# Redesigning a minibinder against SprT, one round at a time

The target is protein SprT from Alteromonadaceae, possibly just one domain of it.

Target sequence: MTQELLAQAQEKLSIYMQALSDTQYSAMPSPTLSLNQRGTIAGAAILQKHHIRLQPTLFEQNKTYFLEQVLPHELAHLIAHRFYGKVSPHGREWQHIMEGVFKRPAIRTHQLDISRLGLKRFSYACSCGEVALSIRRHNKVVNKQQSYICRTCRQTLAFVAEK

Starting binder sequence, the first parent: QPPLSPEDFRRLAAHPSRATRDLLEDLAEEGDDDDIIVVPAEFQGNRAKVVDNFAGMSAFERRQYAIEVLEEMERRRREERRRQ

Co-folded model of the target and the binder:
């Protein structure tokens, strides 16, 4: 099961790497993959290790989405880092790689997260509006372990409703 | 405020508190939301400093920090167990 999922991801990665051959990114080395991402995010690019982590439970439940969207999303972060250094994570460089090279929609990471993958959401609010928190974050608020602060207005987010 | 230095990384990885580990795990395992900042309960007396430290960083950057520190913590734990 996990061995089969990893093999599918490695095969699809190879296809994306071949798409780089006629581009300015042809010298990109192949990254490594692992199925050890935890929590509610689908995957993570680890820039310093040239590595991609995928969430195995979510991957198994959403195979096509992982192979067609999550994997190229994380790979594009590694390419952008290697060829341009520190740039906006979802800026023009990342978008060009996603749309122009991989032919995939340039969907920001938060759209790959809770609602796209069918995870429960808990609405929180400040004067700027509402934001969704995962069940894990919600439980930490309820258990008084952590609070979450709006970056813009600096208010503590207050629970509104489960969605 | 600038992000954590390499020396800050080393200090966090060597002797992490439970609150520090909980913060790092939240940053590494929850979705990218540039609009929010995590403040553990034990850091409420320094809330403004925590917010200031992260306000200039994207969620992606905060996650890169968290993953690097968590991996270094695991490396040190393995090394300590092998020495004992």
């Amino acid at each position: 099961m996990t061995q089969e999922l990893l093999a599918q991801a490695q095969e699809k990665l190879s296809i994306y790497m071949q798409a780089l051959s006629d581009t300015q990114y042809s010298a990109m080395p192949s990254p490594t993959l692992s199925l050890n991402q935890r929590g509610t995010i689908a995957g993570a690019a680890i820039l310093q290790k040239h590595h991609i982590r995928l969430q195995p439970t979510l991957f198994e439940q959403n195979k096509t989405y992982f192979l067609e969207q999550v994997l190229p999303h994380e790979l594009a972060h590694l390419i952008a880092h290697r060829f341009y250094g520190k740039v906006s994570p979802h800026g023009r460089e990342w978008q060009h790689i996603m749309e122009g090279v991989f032919k995939r929609p340039a969907i920001r990471t938060h759209q790959l997260d809770i609602s796209r993958l069918g995870l429960k959401r808990f609405s929180y609010a400040c004067s700027c509006g509402e934001v969704a928190l995962s069940i894990r974050r919600h439980n930490k608020v309820v258990n008084k372990q952590q609070s979450y602060i709006c970056r813009t207005c600096r208010q503590t987010l207050a629970f509104v409703a489960e969605k | 405020q600038p992000p954590l230095s390499p020396e800050d990384f080393r200090r966090l990885a060597a002797h992490p508190s439970r609150a520090t580990r909980d913060l790092l795990e939240d940053l590494a395992e929850e979705g990218d939301d540039d609009d929010i900042i995590v403040v553990p309960a034990e850091f409420q007396g320094n809330r403004a400093k925590v917010v200031d430290n992260f306000a200039g960083m994207s969620a992606f950057e905060r996650r890169q920090y968290a993953i690097e520190v968590l991996e270094e913590m695991e490396r040190r734990r393995r090394e300590e167990r092998r020495r004992q």

Every structure and every binding outcome below is computed; nothing here has been measured.

## Round 1: Glu71Ser

Glu71Ser, on the binder's fourth helix, is expected to weaken binding. In the parent, Glu71 packs against the target's Lys49 and forms salt bridges with Lys49 and Arg53. Ser71 only grazes Gln48 and Lys49. The likely reason is charge: serine is short and neutral, so it cannot replace an acid facing two basic residues. The parent stays as it was.

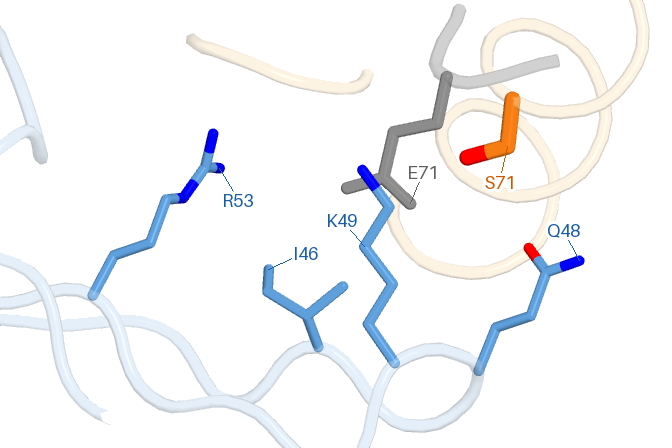
Close-up of Glu71Ser, with the old side chain in gray, the new one in orange and target residues Ile46, Gln48, Lys49 and Arg53 in blue. The close-ups each come from a single predicted structure, whose polar contacts are dashed; the text follows the consensus of the predictions, so the two can differ.

## Round 2: Glu30Asp + Ile37Val

These substitutions fall on helix 2 and the first strand. If Glu30Asp + Ile37Val is made, the binder is predicted to bind the target worse. Glu30 hydrogen-bonds to target Thr40 and Ser134, pairs with Arg136 and packs on Arg137; Asp30 keeps only a salt bridge, now with Arg137. Val37 retains its backbone pairing with Ile149 and its packing on Arg151. The shorter acid probably reaches less, though the pair was tested together, so the blame can't be assigned. The parent is unchanged.

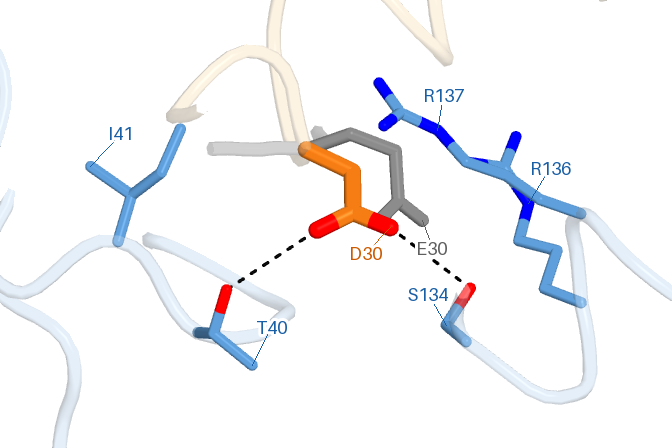
Close-up of Glu30Asp beside target residues Thr40, Ile41, Ser134, Arg136 and Arg137.

## Round 3: Ala41Leu + Phe60Val

Ala41 sits in a loop after the strand, Phe60 on helix 4. The Ala41Leu + Phe60Val variant is predicted to show far weaker binding than the parent. Ala41 pairs backbone to backbone with target Gln145 and packs on it, while Phe60 packs on Leu47, His77 and Pro89. The model can't place the variant reliably, so its new contacts can't be read. Valine's smaller, non-aromatic side chain may fill the Phe60 site poorly, but the pair doesn't separate the two effects. Neither substitution is kept.

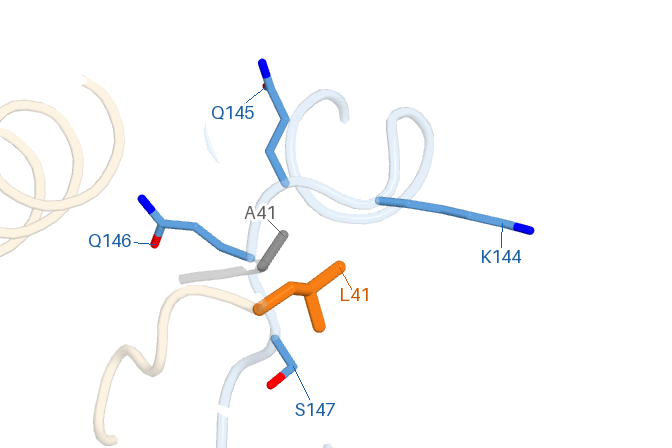
Close-up of Ala41Leu with target residues Lys144, Gln145, Gln146 and Ser147.

## Round 4: Arg47Ala

According to the prediction, Arg47Ala makes the binder no better or worse at holding the target. This is a surprise on paper: on helix 3, Arg47 packs on target Ile149 and hydrogen-bonds to Thr156 and to the backbone of Arg154, whereas Ala47 just brushes Ile149. Those contacts may be worth little overall, perhaps because a basic side chain gains little beside Arg154. The parent keeps its arginine.

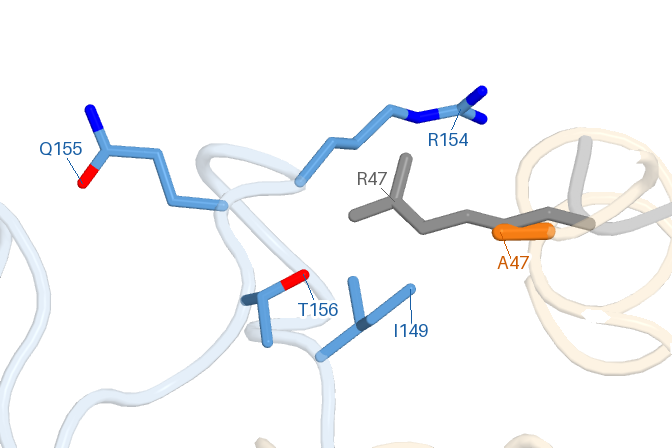
Close-up of Arg47Ala near target residues Ile149, Arg154, Gln155 and Thr156.

## Round 5: Glu29Arg + Arg63Trp

Glu29Arg (helix 2) + Arg63Trp (helix 4) is expected to weaken binding. Glu29 forms salt bridges with target Arg38 and Arg136, and its backbone pairs with Thr40; Arg63 packs on Ile41. The variant's predicted placement is too uncertain to show what replaces these contacts. Charge reversal at 29 is a plausible culprit, since it sets arginine against arginines, but Arg63Trp could share the blame. The parent carries on unaltered.

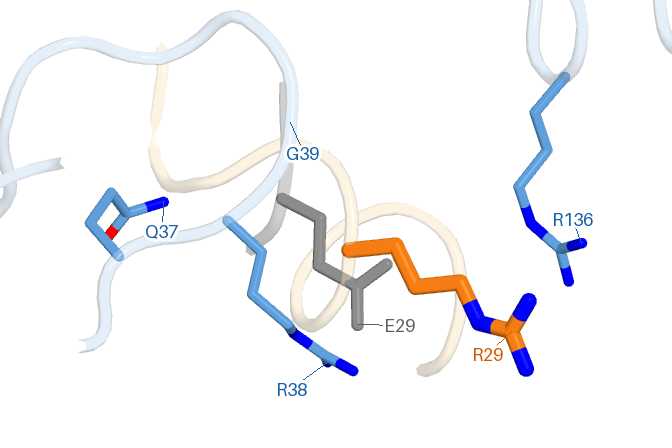
Close-up of Glu29Arg with target residues Gln37, Arg38, Gly39 and Arg136.

## Round 6: Asp33Asn

If Asp33Asn is made, the binder is predicted to bind the target better. This loop residue makes only slight contact with target Val131, both before and after, so the contacts don't explain the gain. One possibility is that a neutral amide is easier to accommodate beside a hydrophobic valine than a full charge is. Asp33Asn is carried forward, and the parent now has Asn33.

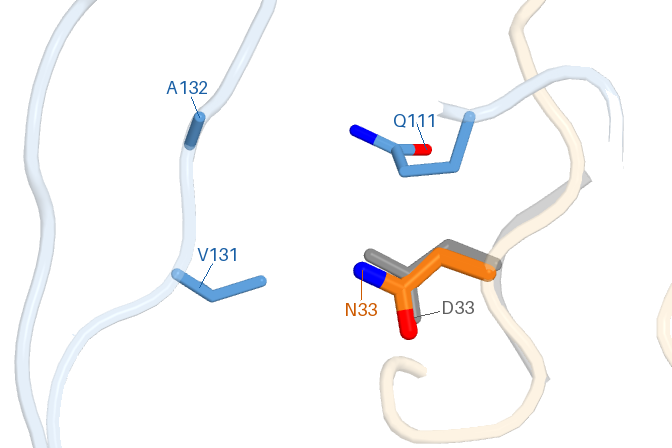
Close-up of Asp33Asn with target residues Gln111, Val131 and Ala132.

## Round 7: Ala48Asp + Ala55Gly

Both substitutions are on helix 3. The Ala48Asp + Ala55Gly variant is predicted to show far stronger binding than the parent. Ala48 had no steady target contact; Asp48 forms a salt bridge with target Arg154, plus a hydrogen bond to it from the binder's backbone. Gly55 keeps the backbone hydrogen bond to Arg151 that Ala55 already made. The new acid–base pair is the visible gain, but glycine's share is untested. Both are carried forward, joining Asn33 in the parent.

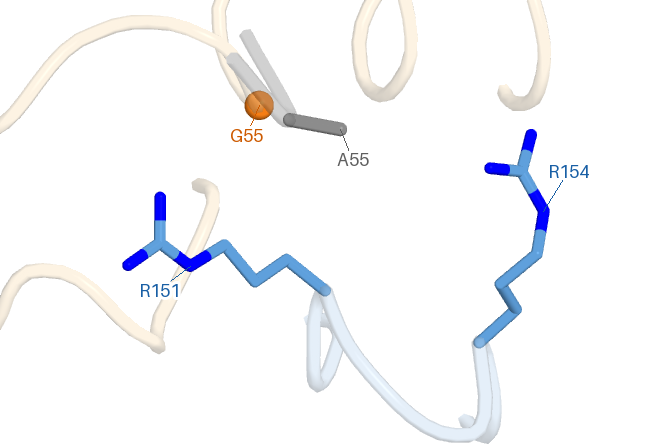
Close-up of Ala55Gly with target residues Arg151 and Arg154.

## Round 8: Asp32Asn

According to the prediction, Asp32Asn makes the binder worse at holding the target. In the parent, this loop aspartate's side chain hydrogen-bonds to the backbone of target His110 and Gln111, and it packs on His110. Asn32 meets the same two residues through its own backbone instead. Since the two side chains are nearly the same size, the lost negative charge is the likelier cause. Asp32 stays in the parent.

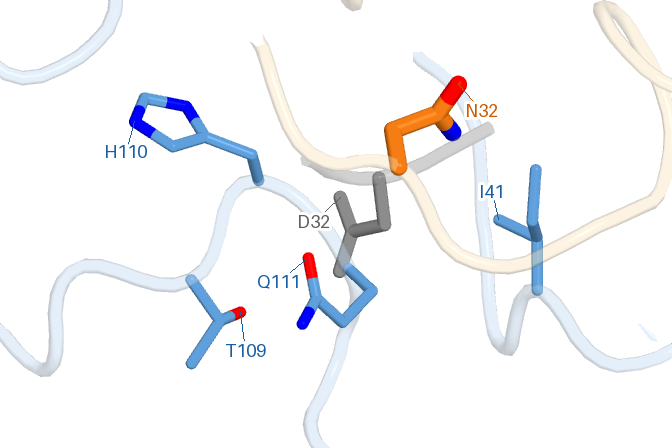
Close-up of Asp32Asn with target residues Ile41, Thr109, His110 and Gln111.

## Round 9: Asp22Ala

Asp22Ala, on helix 2, is expected to leave binding as is. Asp22 touches target Gln146 through a backbone hydrogen bond, not its side chain. With Ala22 that bond is gone and only a light contact remains, while the binder's Asp26 picks up a hydrogen bond to Gln146. That replacement may balance the loss. The parent keeps Asp22.

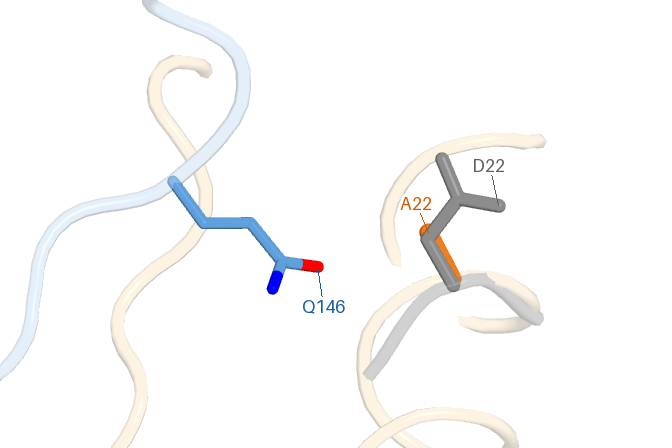
Close-up of Asp22Ala with target residue Gln146.

## Round 10: Phe60Met + Glu68Asp

Both positions are on helix 4. If Phe60Met + Glu68Asp is made, the binder is predicted to bind the target much worse. Phe60 packs on target Leu47, His77 and Pro89; Met60 keeps only a faint touch on His77. Glu68 packs on Gln48, which the shorter Asp68 hardly reaches. Losing the aromatic ring probably hurts, but the two changes aren't separated. The parent remains in place.

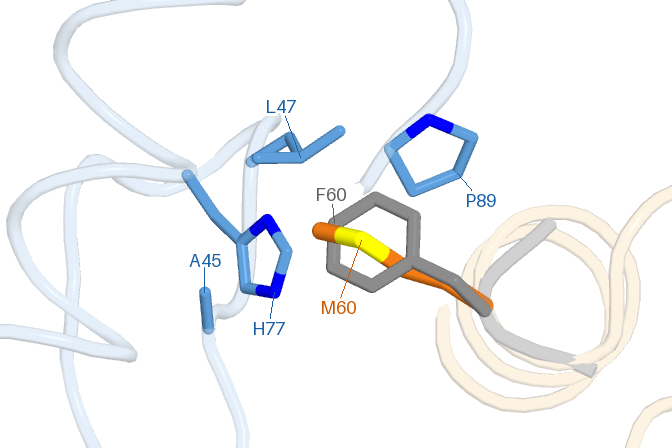
Close-up of Phe60Met with target residues Ala45, Leu47, His77 and Pro89.

## Round 11: Val38Ile

The Val38Ile variant is predicted to show far weaker binding than the parent. On the first strand, Val38 and Ile38 alike pack on target Gln146 and Tyr148, so the direct contacts don't account for the size of the drop. Small rearrangements appear on helix 2, including the loss of Glu29's backbone pairing with Ile41. Isoleucine's extra bulk may be too much here, but that is a guess. Val38 stays.

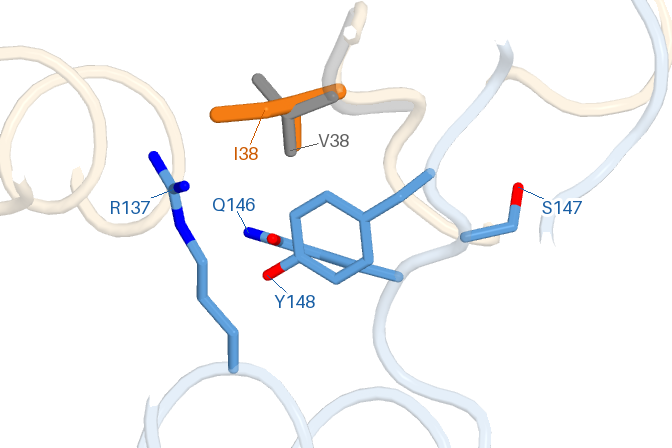
Close-up of Val38Ile with target residues Arg137, Gln146, Ser147 and Tyr148.

## Round 12: Ala41Leu

According to the prediction, Ala41Leu makes the binder worse at holding the target. Leu41 still pairs with target Gln145 through the backbone and adds packing on Lys144, so more contact doesn't bring tighter predicted binding. A larger greasy side chain beside polar Lys144 and Gln145 is a plausible drawback. This isolates one half of round 3, although in a newer parent: leucine carries a cost without any change at Phe60. Ala41 is retained.

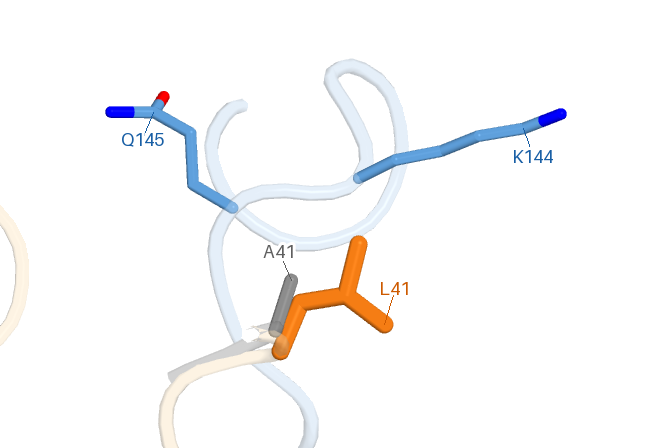
Close-up of Ala41Leu with target residues Lys144 and Gln145.

## Round 13: Arg47Lys + Glu68His

Arg47Lys (helix 3) + Glu68His (helix 4) is expected to weaken binding greatly. Lys47 only skims target Arg154 and Thr156, losing arginine's hydrogen bonds and its packing on Ile149. His68 still packs on Gln48. Lost contacts at 47 are a poor explanation alone, because Arg47Ala shed them at no predicted cost in an earlier parent. The cause stays open, and neither substitution is adopted.

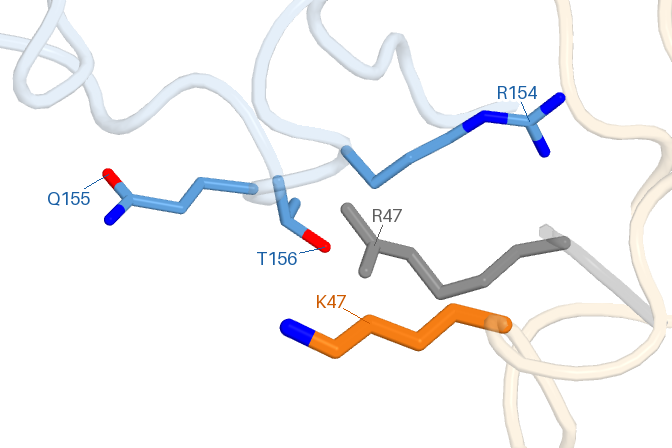
Close-up of Arg47Lys, the old binder laid onto the new pose, with target residues Arg154, Gln155 and Thr156.

## Round 14: Asp35Glu

If Asp35Glu is made, the binder is predicted to bind the target equally well. Asp35, in the loop before the first strand, pairs with target Arg151 through both its backbone and a salt bridge. Glu35 keeps both, packs on Arg151 and adds a hydrogen bond to Thr152. Either acid seems to satisfy the arginine's charge, and the extra contacts bring no predicted gain. The parent keeps Asp35.

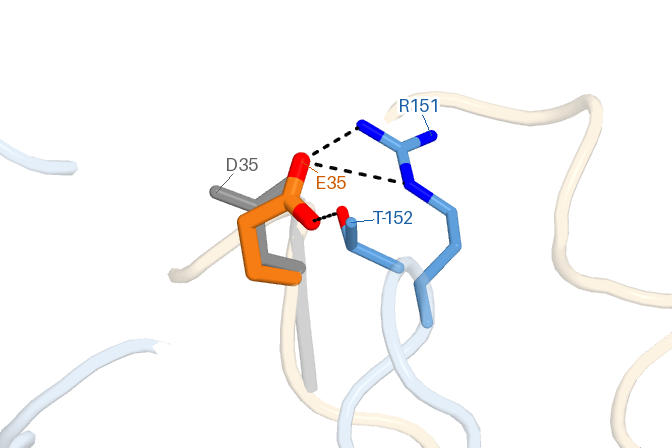
Close-up of Asp35Glu with target residues Arg151 and Thr152.

## Round 15: Asp32Ser + Ala41Gly

Both substitutions are in loops. The Asp32Ser + Ala41Gly variant is predicted to show far weaker binding than the parent. Ser32 gives up the contacts with target His110 and Gln111, leaving a slight one with Arg137. Gly41 keeps its backbone pairing with Gln145 but not the packing. As with Asp32Asn, position 32 loses its negative charge, which probably contributes; glycine's part is unresolved. The parent is untouched.

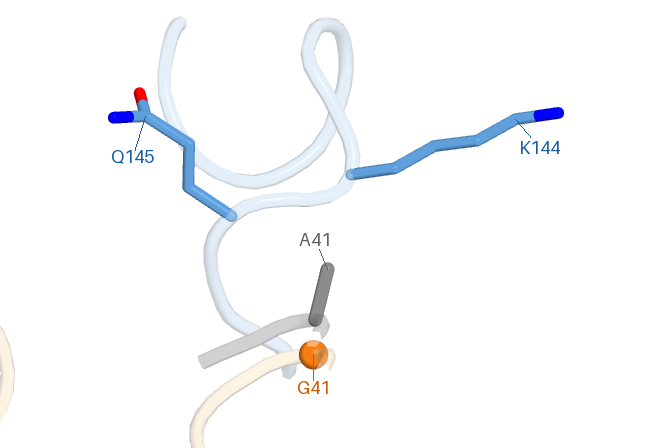
Close-up of Ala41Gly with target residues Lys144 and Gln145.

## Round 16: Ile37Asp

According to the prediction, Ile37Asp makes the binder much worse at holding the target. Ile37, on the first strand, pairs backbone to backbone with target Ile149 and packs on Arg151. Asp37 gains a salt bridge with Arg151, but the backbone pairing moves there too and the whole pose shifts. A charged side chain probably suits this strand position poorly, even with an arginine nearby. Ile37 stays.

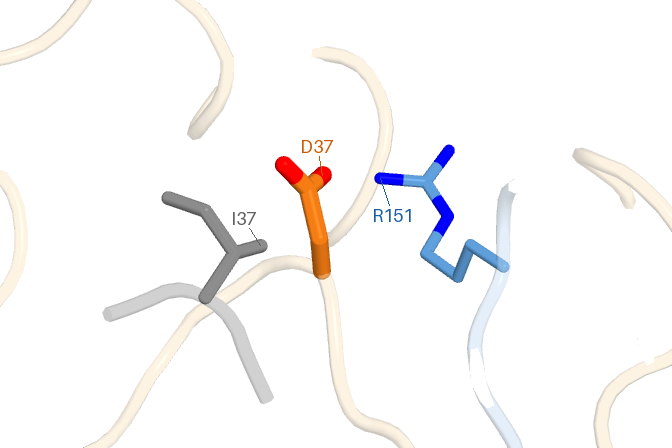
Close-up of Ile37Asp, the old binder laid onto the new pose, with target residue Arg151.

## Round 17: Ile37Trp

Ile37Trp is expected to weaken binding greatly. Trp37 still packs on target Arg151, but its backbone pairing again moves from Ile149 to Arg151, and Glu30 loses some of its contacts with Thr40. Tryptophan is probably too bulky for the place isoleucine occupies. The parent stands.

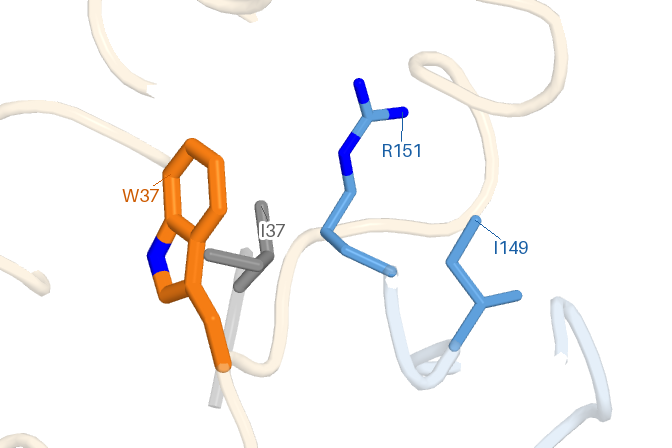
Close-up of Ile37Trp with target residues Ile149 and Arg151.

## The best design

The best design carries Asp33Asn + Ala48Asp + Ala55Gly and is predicted to bind far better than the starting binder.

Final binder sequence: QPPLSPEDFRRLAAHPSRATRDLLEDLAEEGDNDDIIVVPAEFQGNRDKVVDNFGGMSAFERRQYAIEVLEEMERRRREERRRQ

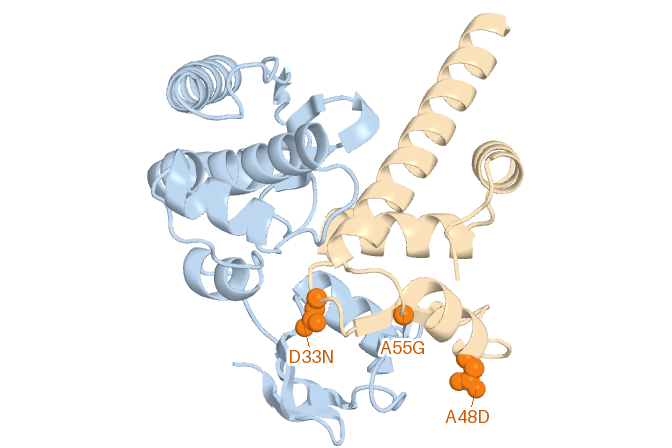
The whole final complex, with the target in pale blue, the binder in pale orange and the side chains that differ from the start as orange spheres.

## What this target wants from a binder

The predictions favor acids opposite the target's many basic residues. Glu71 faces Lys49 and Arg53, and losing it alone costs predicted binding. Asp32 is best left as aspartate, while position 35 accepts either acid. Glu29 and Glu30 look worth keeping, though each was changed only alongside another residue. Asp48 opposite Arg154 looks promising, with the same caveat because it arrived with Gly55. More negative charge isn't always better: Asn33 is favored over Asp33.

The first strand wants modest aliphatic side chains: valine at 38, and isoleucine at 37, where aspartate and tryptophan both fare badly. Position 41 favors small alanine over leucine; glycine there is unresolved. Phe60 appears to want its aromatic ring over Leu47, His77 and Pro89, though both replacements came with a second change.

Positions 22 and 47 tolerate alanine in the predictions, so they are gentler places to experiment, but Arg47Lys + Glu68His warns against assuming that any change will pass. Above all, avoid judging a substitution by its contact list: Ala41Leu and Asp35Glu add contacts without any predicted gain.